Mutations in a minibinder against a GNAT family N-acetyltransferase

The target was a GNAT family N-acetyltransferase.

Target sequence: MELIIRGREPSDAAGFQRLYSHPDVYRWTTQLPFPSVATWQKKFERMDSEGYIGFVAELDGKMVGELTLFVENRPRTRHGLSFGIGVDPAFSGRGIGERLIRSGLDYAFNWLGATRVELEVFHDNERARRLYQRIGFEQEGVRRKACLRDGEYHDIILMALLRGE

Starting binder sequence: SEEEKEENEEKIKNILIDLENLFELFRDYSKILKENKGDPEAEENFRRFLKQFPEQLKYILRRLIRELKKQ

Predicted complex (target, then binder):
């Protein structure tokens, strides 16, 4: 089976809808569960108008993950980007998340001029935190009780990677 | 108008994809549970999906019927 990283296309809204309908996925993000394809199409339009860069992981023609770079357009902060990521849990354990992150980092550092890439992660998402640490992300802070999940407010860990690290 | 007809057809297409994706999650969880036998988190996430399934199905079908009535 061959894994391909490619740019996001408008037709990927169907794949995003399916991906973010998984509890294994949406519970670890700020996405609300059960958005429609139409909702994702509108989100793509907004992301495109913001200049965000989308990547899709595709395995044998099936979308199995996505990474979106959130660009900053203000002159004093545009050297720093952040991202969101989701991986199909039916294809977990295959390095898809790491491949997506490393592709996004290459694009951010080498084509967008970023010197800093940031992320947010649930405090209790140990698997994701270990992956980010292995890639070189370092913790910069804690947003206390910053995200609701399942009726409880959870701490969010802030991490960043600087170019050259 | 032609734009209204095309918009209605696109809405129906998207709703049918929502429906297809809802059922495909069963296939996804069959694989997830097989590959993660005995994992309480995997089992709990499947139960979360099953709990939501009837309401999501009802909502999707209601949307579909509404758009079909516009034809």
């Amino acid at each position: 089976m061959e894994l391909i990283i490619r740019g996001r296309e408008p037709s990927d809204a169907a794949g995003f809808q399916r991906l973010y309908s998984h509890p294994d996925v949406y519970r670890w993000t700020t996405q609300l569960p059960f958005p429609s394809v139409a909702t994702w199409q509108k989100k793509f339009e907004r992301m495109d108008s913001e200049g965000y860069i989308g990547f899709v992981a595709e395995l044998d023609g099936k979308m199995v993950g996505e990474l979106t770079l959130f660009v900053e357009n203000r002159p004093r902060t545009r050297h720093g980007l952040s991202f969101g990521i989701g991986v199909d849990p039916a294809f977990s354990g295959r390095g898809i998340g790491e491949r997506l992150i490393r592709s996004g980092l290459d694009y951010a550092f080498n084509w967008l001029g970023a010197t800093r890439v940031e992320l947010e992660v649930f405090h209790d998402n140990e698997r994701a935190r270990r992956l980010y640490q292995r890639i070189g992300f370092e913790q910069e802070g804690v947003r206390r009780k910053a995200c609701l999940r399942d009726g409880e407010y959870h701490d969010i860990i802030l991490m960043a990677l600087l170019r050259g690290e | 108008s032609e734009e209204e007809k095309e918009e209605n057809e696109e809405k129906i297409k998207n709703i049918l994809i929502d429906l297809e994706n809802l059922f495909e999650l069963f296939r996804d969880y069959s694989k997830i549970l097989k590959e993660n036998k005995g994992d309480p988190e995997a089992e709990e996430n499947f139960r979360r999906f099953l709990k939501q399934f009837p309401e999501q199905l009802k909502y999707i079908l209601r949307r579909l019927i509404r758009e079909l009535k516009k034809q």

All structures and effects on binding reported here were computed, not measured in an experiment.

Carrying p.Asp28Ala and p.Gln56Tyr, the binder was predicted to bind far more weakly than the starting design. On its first helix, Asp28 had formed salt bridges with target Arg18 and Lys62 and a hydrogen bond with His22, all impossible for alanine. On its second helix, Tyr56 added contacts around target Phe34, which apparently did not compensate.

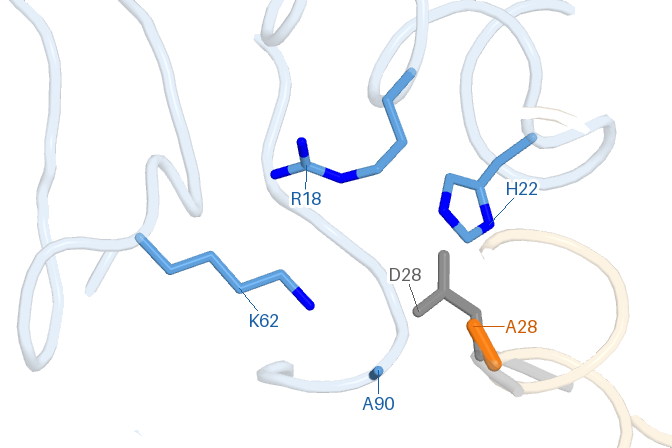
Binder p.Asp28Ala (old side chain gray, new orange) with target Arg18, His22 and Lys62 (blue). In every panel, a dashed line is a polar contact in that particular model; a bond that most other predictions lack is treated as absent in the text.

The mutations p.Leu25Ile, p.Asn45Tyr and p.Gln71Leu, placed in the starting design, shifted predicted binding unfavorably. Ile25 kept leucine's contacts with target Ser21 and His22 and added Arg18. Tyr45 lost asparagine's hydrogen bond to target Asp24 and contact with Pro23, while position 71 stayed off the interface. No single mutation could be blamed.

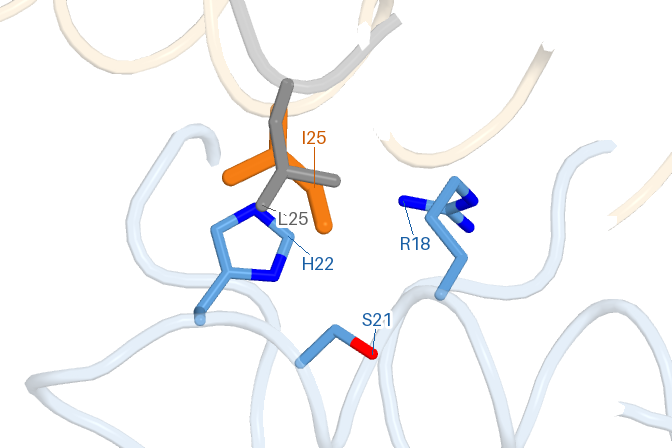
Binder p.Leu25Ile with target Arg18, Ser21 and His22.

Relative to the starting design, p.Lys31Gln and p.Arg48His greatly weakened the modelled association. Gln31 no longer reached target Ala90, and His48 lost arginine's salt bridge to target Asp150 and contact with Arg27. Any relief from having fewer positive charges near target Arg94 and Arg27 seemed insufficient.

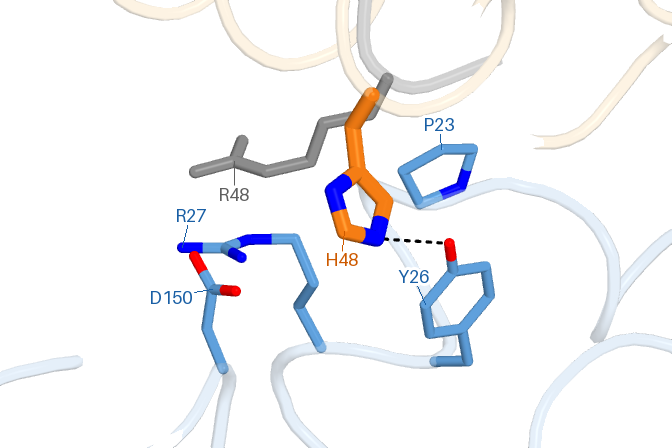
Binder p.Arg48His with target Pro23, Arg27 and Asp150.

The next design combined p.Asn21Tyr, p.Tyr29Leu and p.Ile32Trp. Predicted verdict: a severely impaired binder. It could not be placed reliably on the target, so its contacts were unknown. Asn21 had hydrogen-bonded to target Gln17 and the Ala14 backbone, and Tyr29 to target Asp24. Losing those polar groups, or adding bulk at positions 21 and 32, may have spoiled the fit.

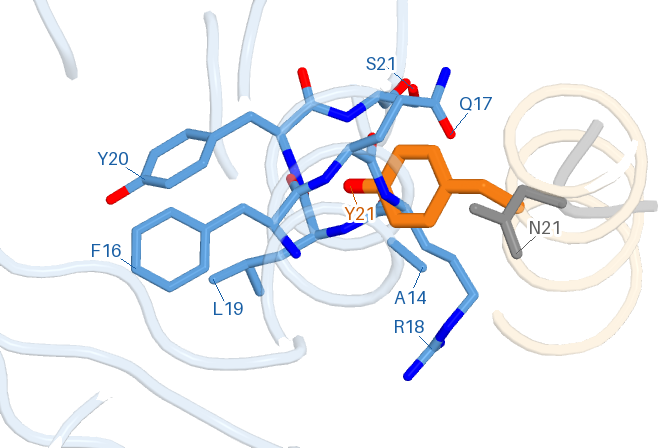
Binder p.Asn21Tyr, overlaid on the earlier design's pose, with target Ala14, Gln17 and Arg18.

With p.Asp18Glu, p.Glu35Gln and p.Ala42Ile, binding rose, per the model. The longer Glu18 kept aspartate's hydrogen bond to the target Val37 backbone and also reached Gln17. Elsewhere, binder Arg48 gained a salt bridge to target Asp24. Neither Gln35 nor Ile42 made a lasting contact, so Glu18 was the likeliest contributor, though it was not tested alone. This became the best design so far.

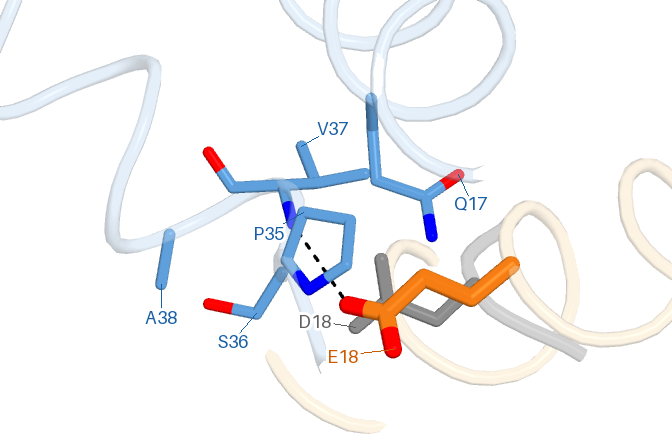
Binder p.Asp18Glu with target Gln17, Ser36 and Val37.

Judged against the best design so far, p.Glu18Asn, p.Leu25Gln and p.Gln52Asp conferred much poorer predicted binding. No dependable arrangement of the complex emerged. Possible causes included shortening Glu18, making position 25 polar where leucine had rested against the target, and putting a charge beside target Pro23, which binder Gln52 had touched.

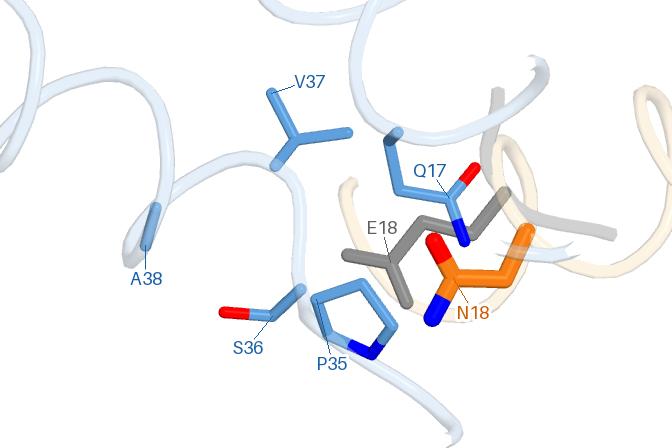
Binder p.Glu18Asn with target Gln17, Ser36 and Val37.

Carrying p.Glu18Asp and p.Gln56His, the binder formed a far weaker modelled interaction than the best design so far. Asp18 still bonded to the target Val37 backbone but fell short of Gln17. His56 stayed against target Phe34 but lost glutamine's hydrogen bond to the Ser21 backbone. Both positions may suit a long, flexible polar side chain.

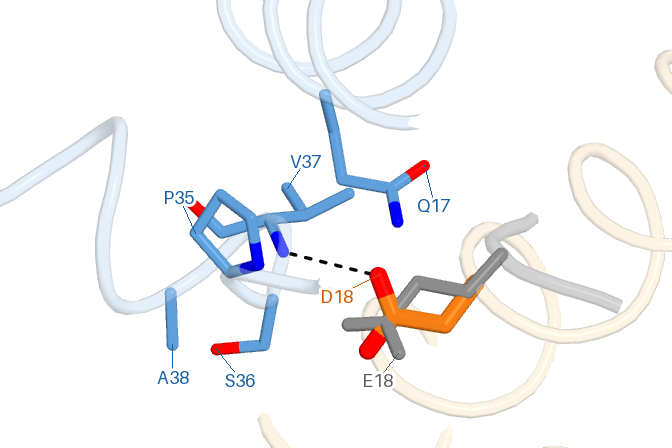
Binder p.Glu18Asp with target Gln17, Ser36 and Val37.

Placed in the best design so far, p.Asn21Asp and p.Tyr59Leu shifted computed binding sharply for the worse. Asp21 still touched target Arg18, but the hydrogen bonds to Ala14 and Gln17 disappeared, plausibly because aspartate lacks the amide's hydrogen donor. Leu59 also lost the aromatic contact that tyrosine had made with target Phe34.

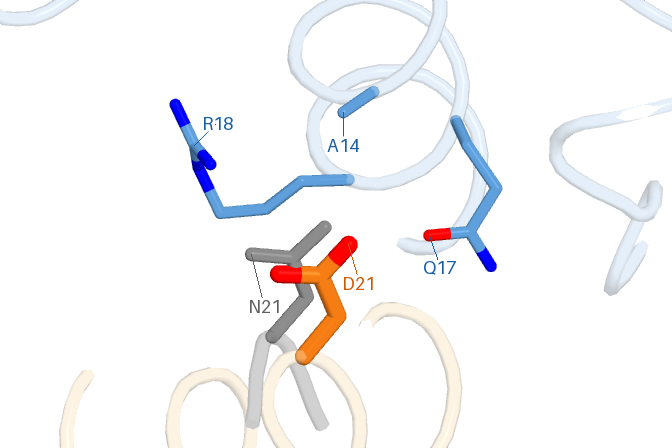
Binder p.Asn21Asp with target Ala14, Gln17 and Arg18.

Relative to the best design so far, p.Tyr29Asn, p.Arg48Leu and p.Phe49Val scarcely altered the predicted association and were not kept. Asn29 preserved a hydrogen bond to target His22, and Leu48 and Val49 both met target Pro23. A new contact between Val49 and target His22 may have helped offset the loss of arginine's salt bridge to target Asp24.

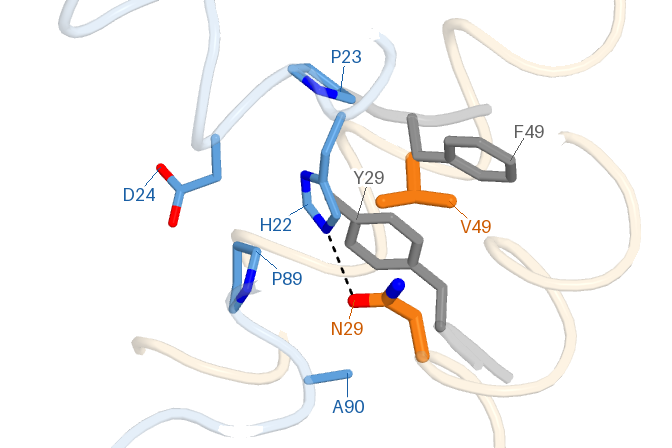
Binder p.Tyr29Asn and p.Phe49Val with target His22, Pro23 and Asp24.

Next came p.Ile32Leu with p.Glu55Asn. Predicted verdict: a roughly equivalent binder, not carried forward. Position 32 still touched target Ala90, and position 55 target Phe34. Binder Tyr29 traded its bond to target Asp24 for contacts with the Asp88 to Ala90 loop, while binder Leu25 lost some packing, so gains and losses may have cancelled.

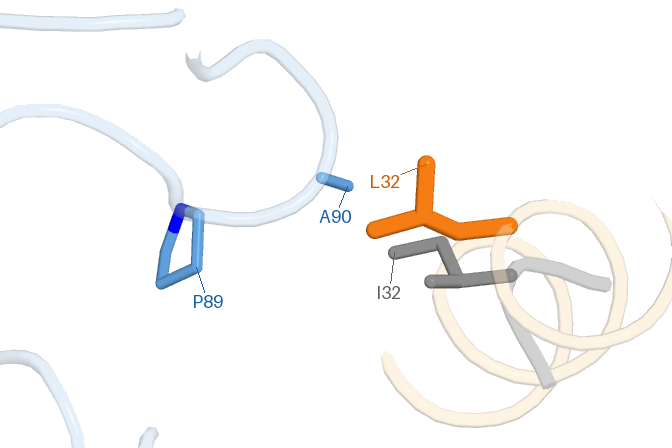
Binder p.Ile32Leu with target Pro89 and Ala90.

With p.Leu25Ile and p.Ile32Val, modelled binding rose, and this became the best design so far. Ile25 lay against target Arg18, Ser21 and His22, and Val32 against target Ala90, just as their predecessors had. The contacts did not explain the gain, though a subtly better hydrophobic fit was possible.

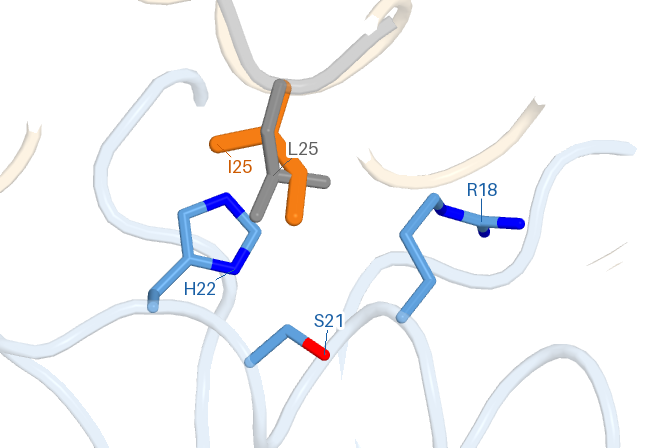
Binder p.Leu25Ile beside target Arg18, Ser21 and His22.

Judged against that design, p.Glu18Phe, p.Ile25Tyr and p.Val32Met conferred greatly diminished predicted binding. The binder shifted on the target, perhaps to accommodate the larger side chains. Phe18 met target Ser21 and Phe34 and lost the bond to Val37, while binder Asn21 lost its bond to target Ala14. New hydrogen bonds from Tyr25 to the target backbone evidently did not make up the difference.

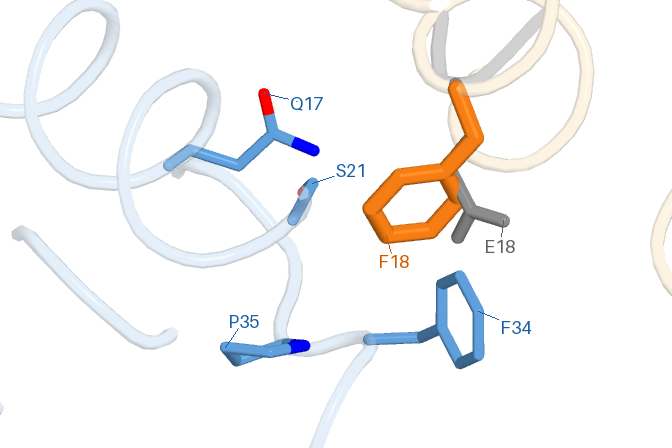
Binder p.Glu18Phe, with the old binder overlaid on the new pose, near target Gln17, Ser21 and Phe34.

Carrying p.Glu24Arg alone, the binder was predicted to interact far more weakly than the best design so far. Glu24 had formed a salt bridge with target Lys62. Arginine removed it and set a positive charge beside target Arg18, suggesting that this basic patch prefers an acidic partner.

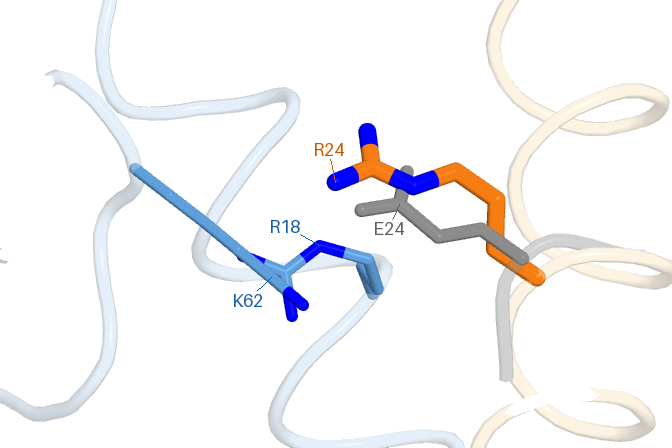
Binder p.Glu24Arg with target Arg18 and Lys62.

Introduced into the best design so far, p.Glu18Val, p.Glu24Ser and p.Asn45Tyr shifted computed binding unfavorably. Val18 touched target Gln17 but could not hydrogen-bond to Val37. Ser24 bonded to target Arg18 but gave up the Lys62 salt bridge. Tyr45 stayed against target Asp24 and also reached Pro89.

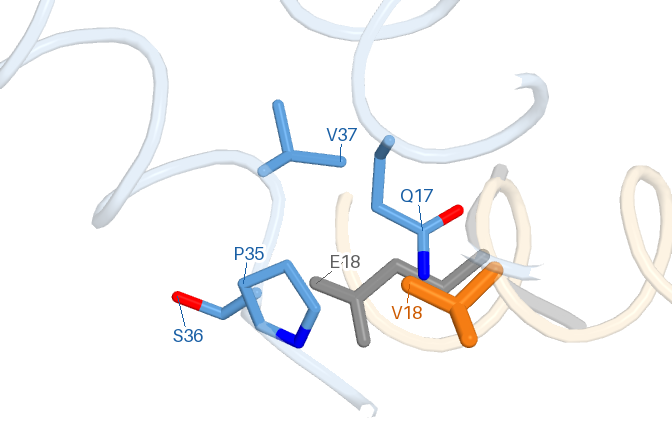
Binder p.Glu18Val with target Gln17, Ser36 and Val37.

Relative to the best design so far, p.Asn45Tyr alone strengthened the predicted association and was kept. Asparagine had touched only target Asp24, whereas the larger ring spanned Asp24 and Pro89. Binder Glu24 also gained a salt bridge to target Arg18. This implicated one or both glutamate replacements in the preceding loss. Tyr45 and Ile25 had earlier fared worse alongside p.Gln71Leu in the starting design, so their value probably depended on the surrounding sequence.

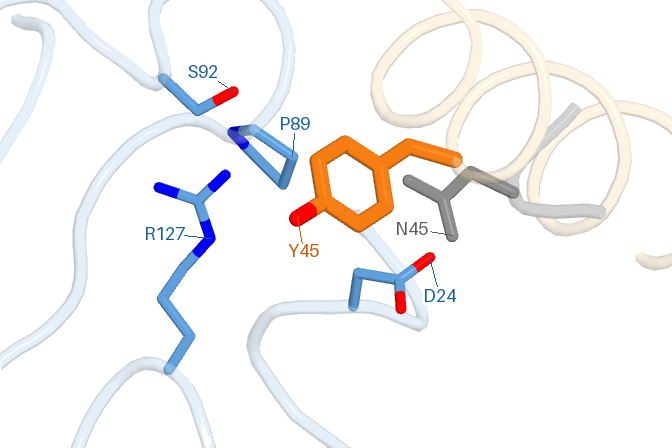
Binder p.Asn45Tyr with target Asp24, Pro89, Ser92 and Arg127.

Judged against this new best design, p.Ile25Met, p.Gln52Ala and p.Lys58Arg conferred diminished predicted binding. Met25 added contact with target Ser21, and position 58 remained away from the interface. Ala52 only grazed target Pro23, where glutamine had rested, and binder Phe49 lost that contact too. Uncovering the proline may have been the cost.

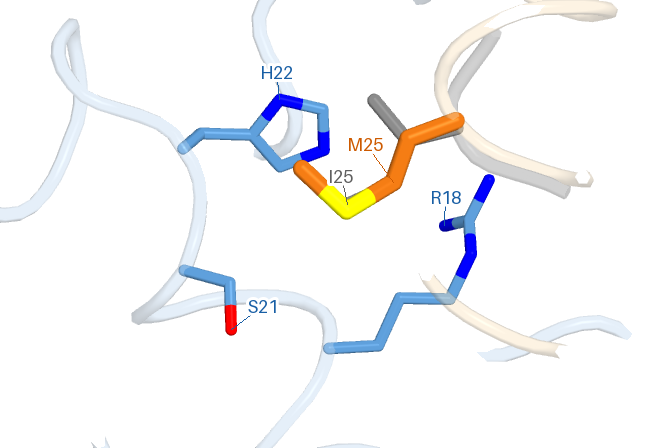
Binder p.Ile25Met with target Arg18, Ser21 and His22.

The best design overall carried p.Asp18Glu, p.Leu25Ile, p.Ile32Val, p.Glu35Gln, p.Ala42Ile and p.Asn45Tyr. It was predicted to bind far better than the starting design, with a confidently modelled interface.

Final binder sequence: SEEEKEENEEKIKNILIELENLFEIFRDYSKVLKQNKGDPEIEEYFRRFLKQFPEQLKYILRRLIRELKKQ

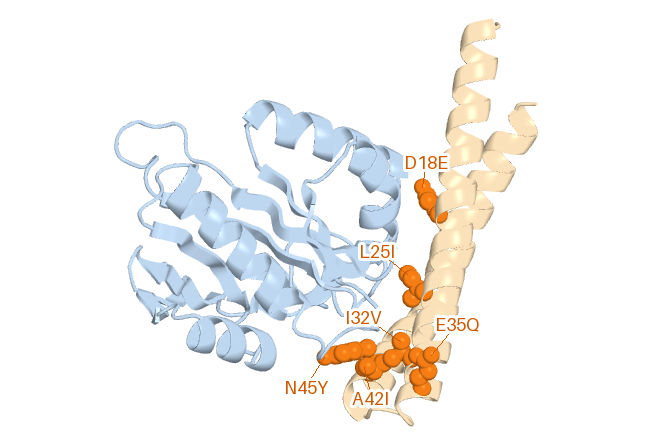
The final complex, with the target pale blue, the binder pale orange and side chains that differ from the start as orange spheres.

On the binder's first helix, the predictions favored glutamate at 18, reaching target Gln17 and the Val37 backbone, and asparagine at 21, bonding to target Ala14 and Gln17. They favored acids at 24 and 28, facing the target's Arg18 and Lys62 patch, and compact hydrophobic residues at 25 and 32. Position 29 appeared to accept different hydrogen-bond partners for target His22.

On the second helix, they favored tyrosine at 45, spanning target Asp24 and Pro89, and side chains at 49 and 52 large enough to cover target Pro23. Glutamine at 56 bonded to the target Ser21 backbone, and an aromatic residue at 59 met target Phe34. Only positions 24 and 45 were changed alone, so the other preferences are less certain. The predictions argued against a positive charge at 24, stripping the polar groups at 18, 21 or 28, and adding several bulky residues to the first helix at once.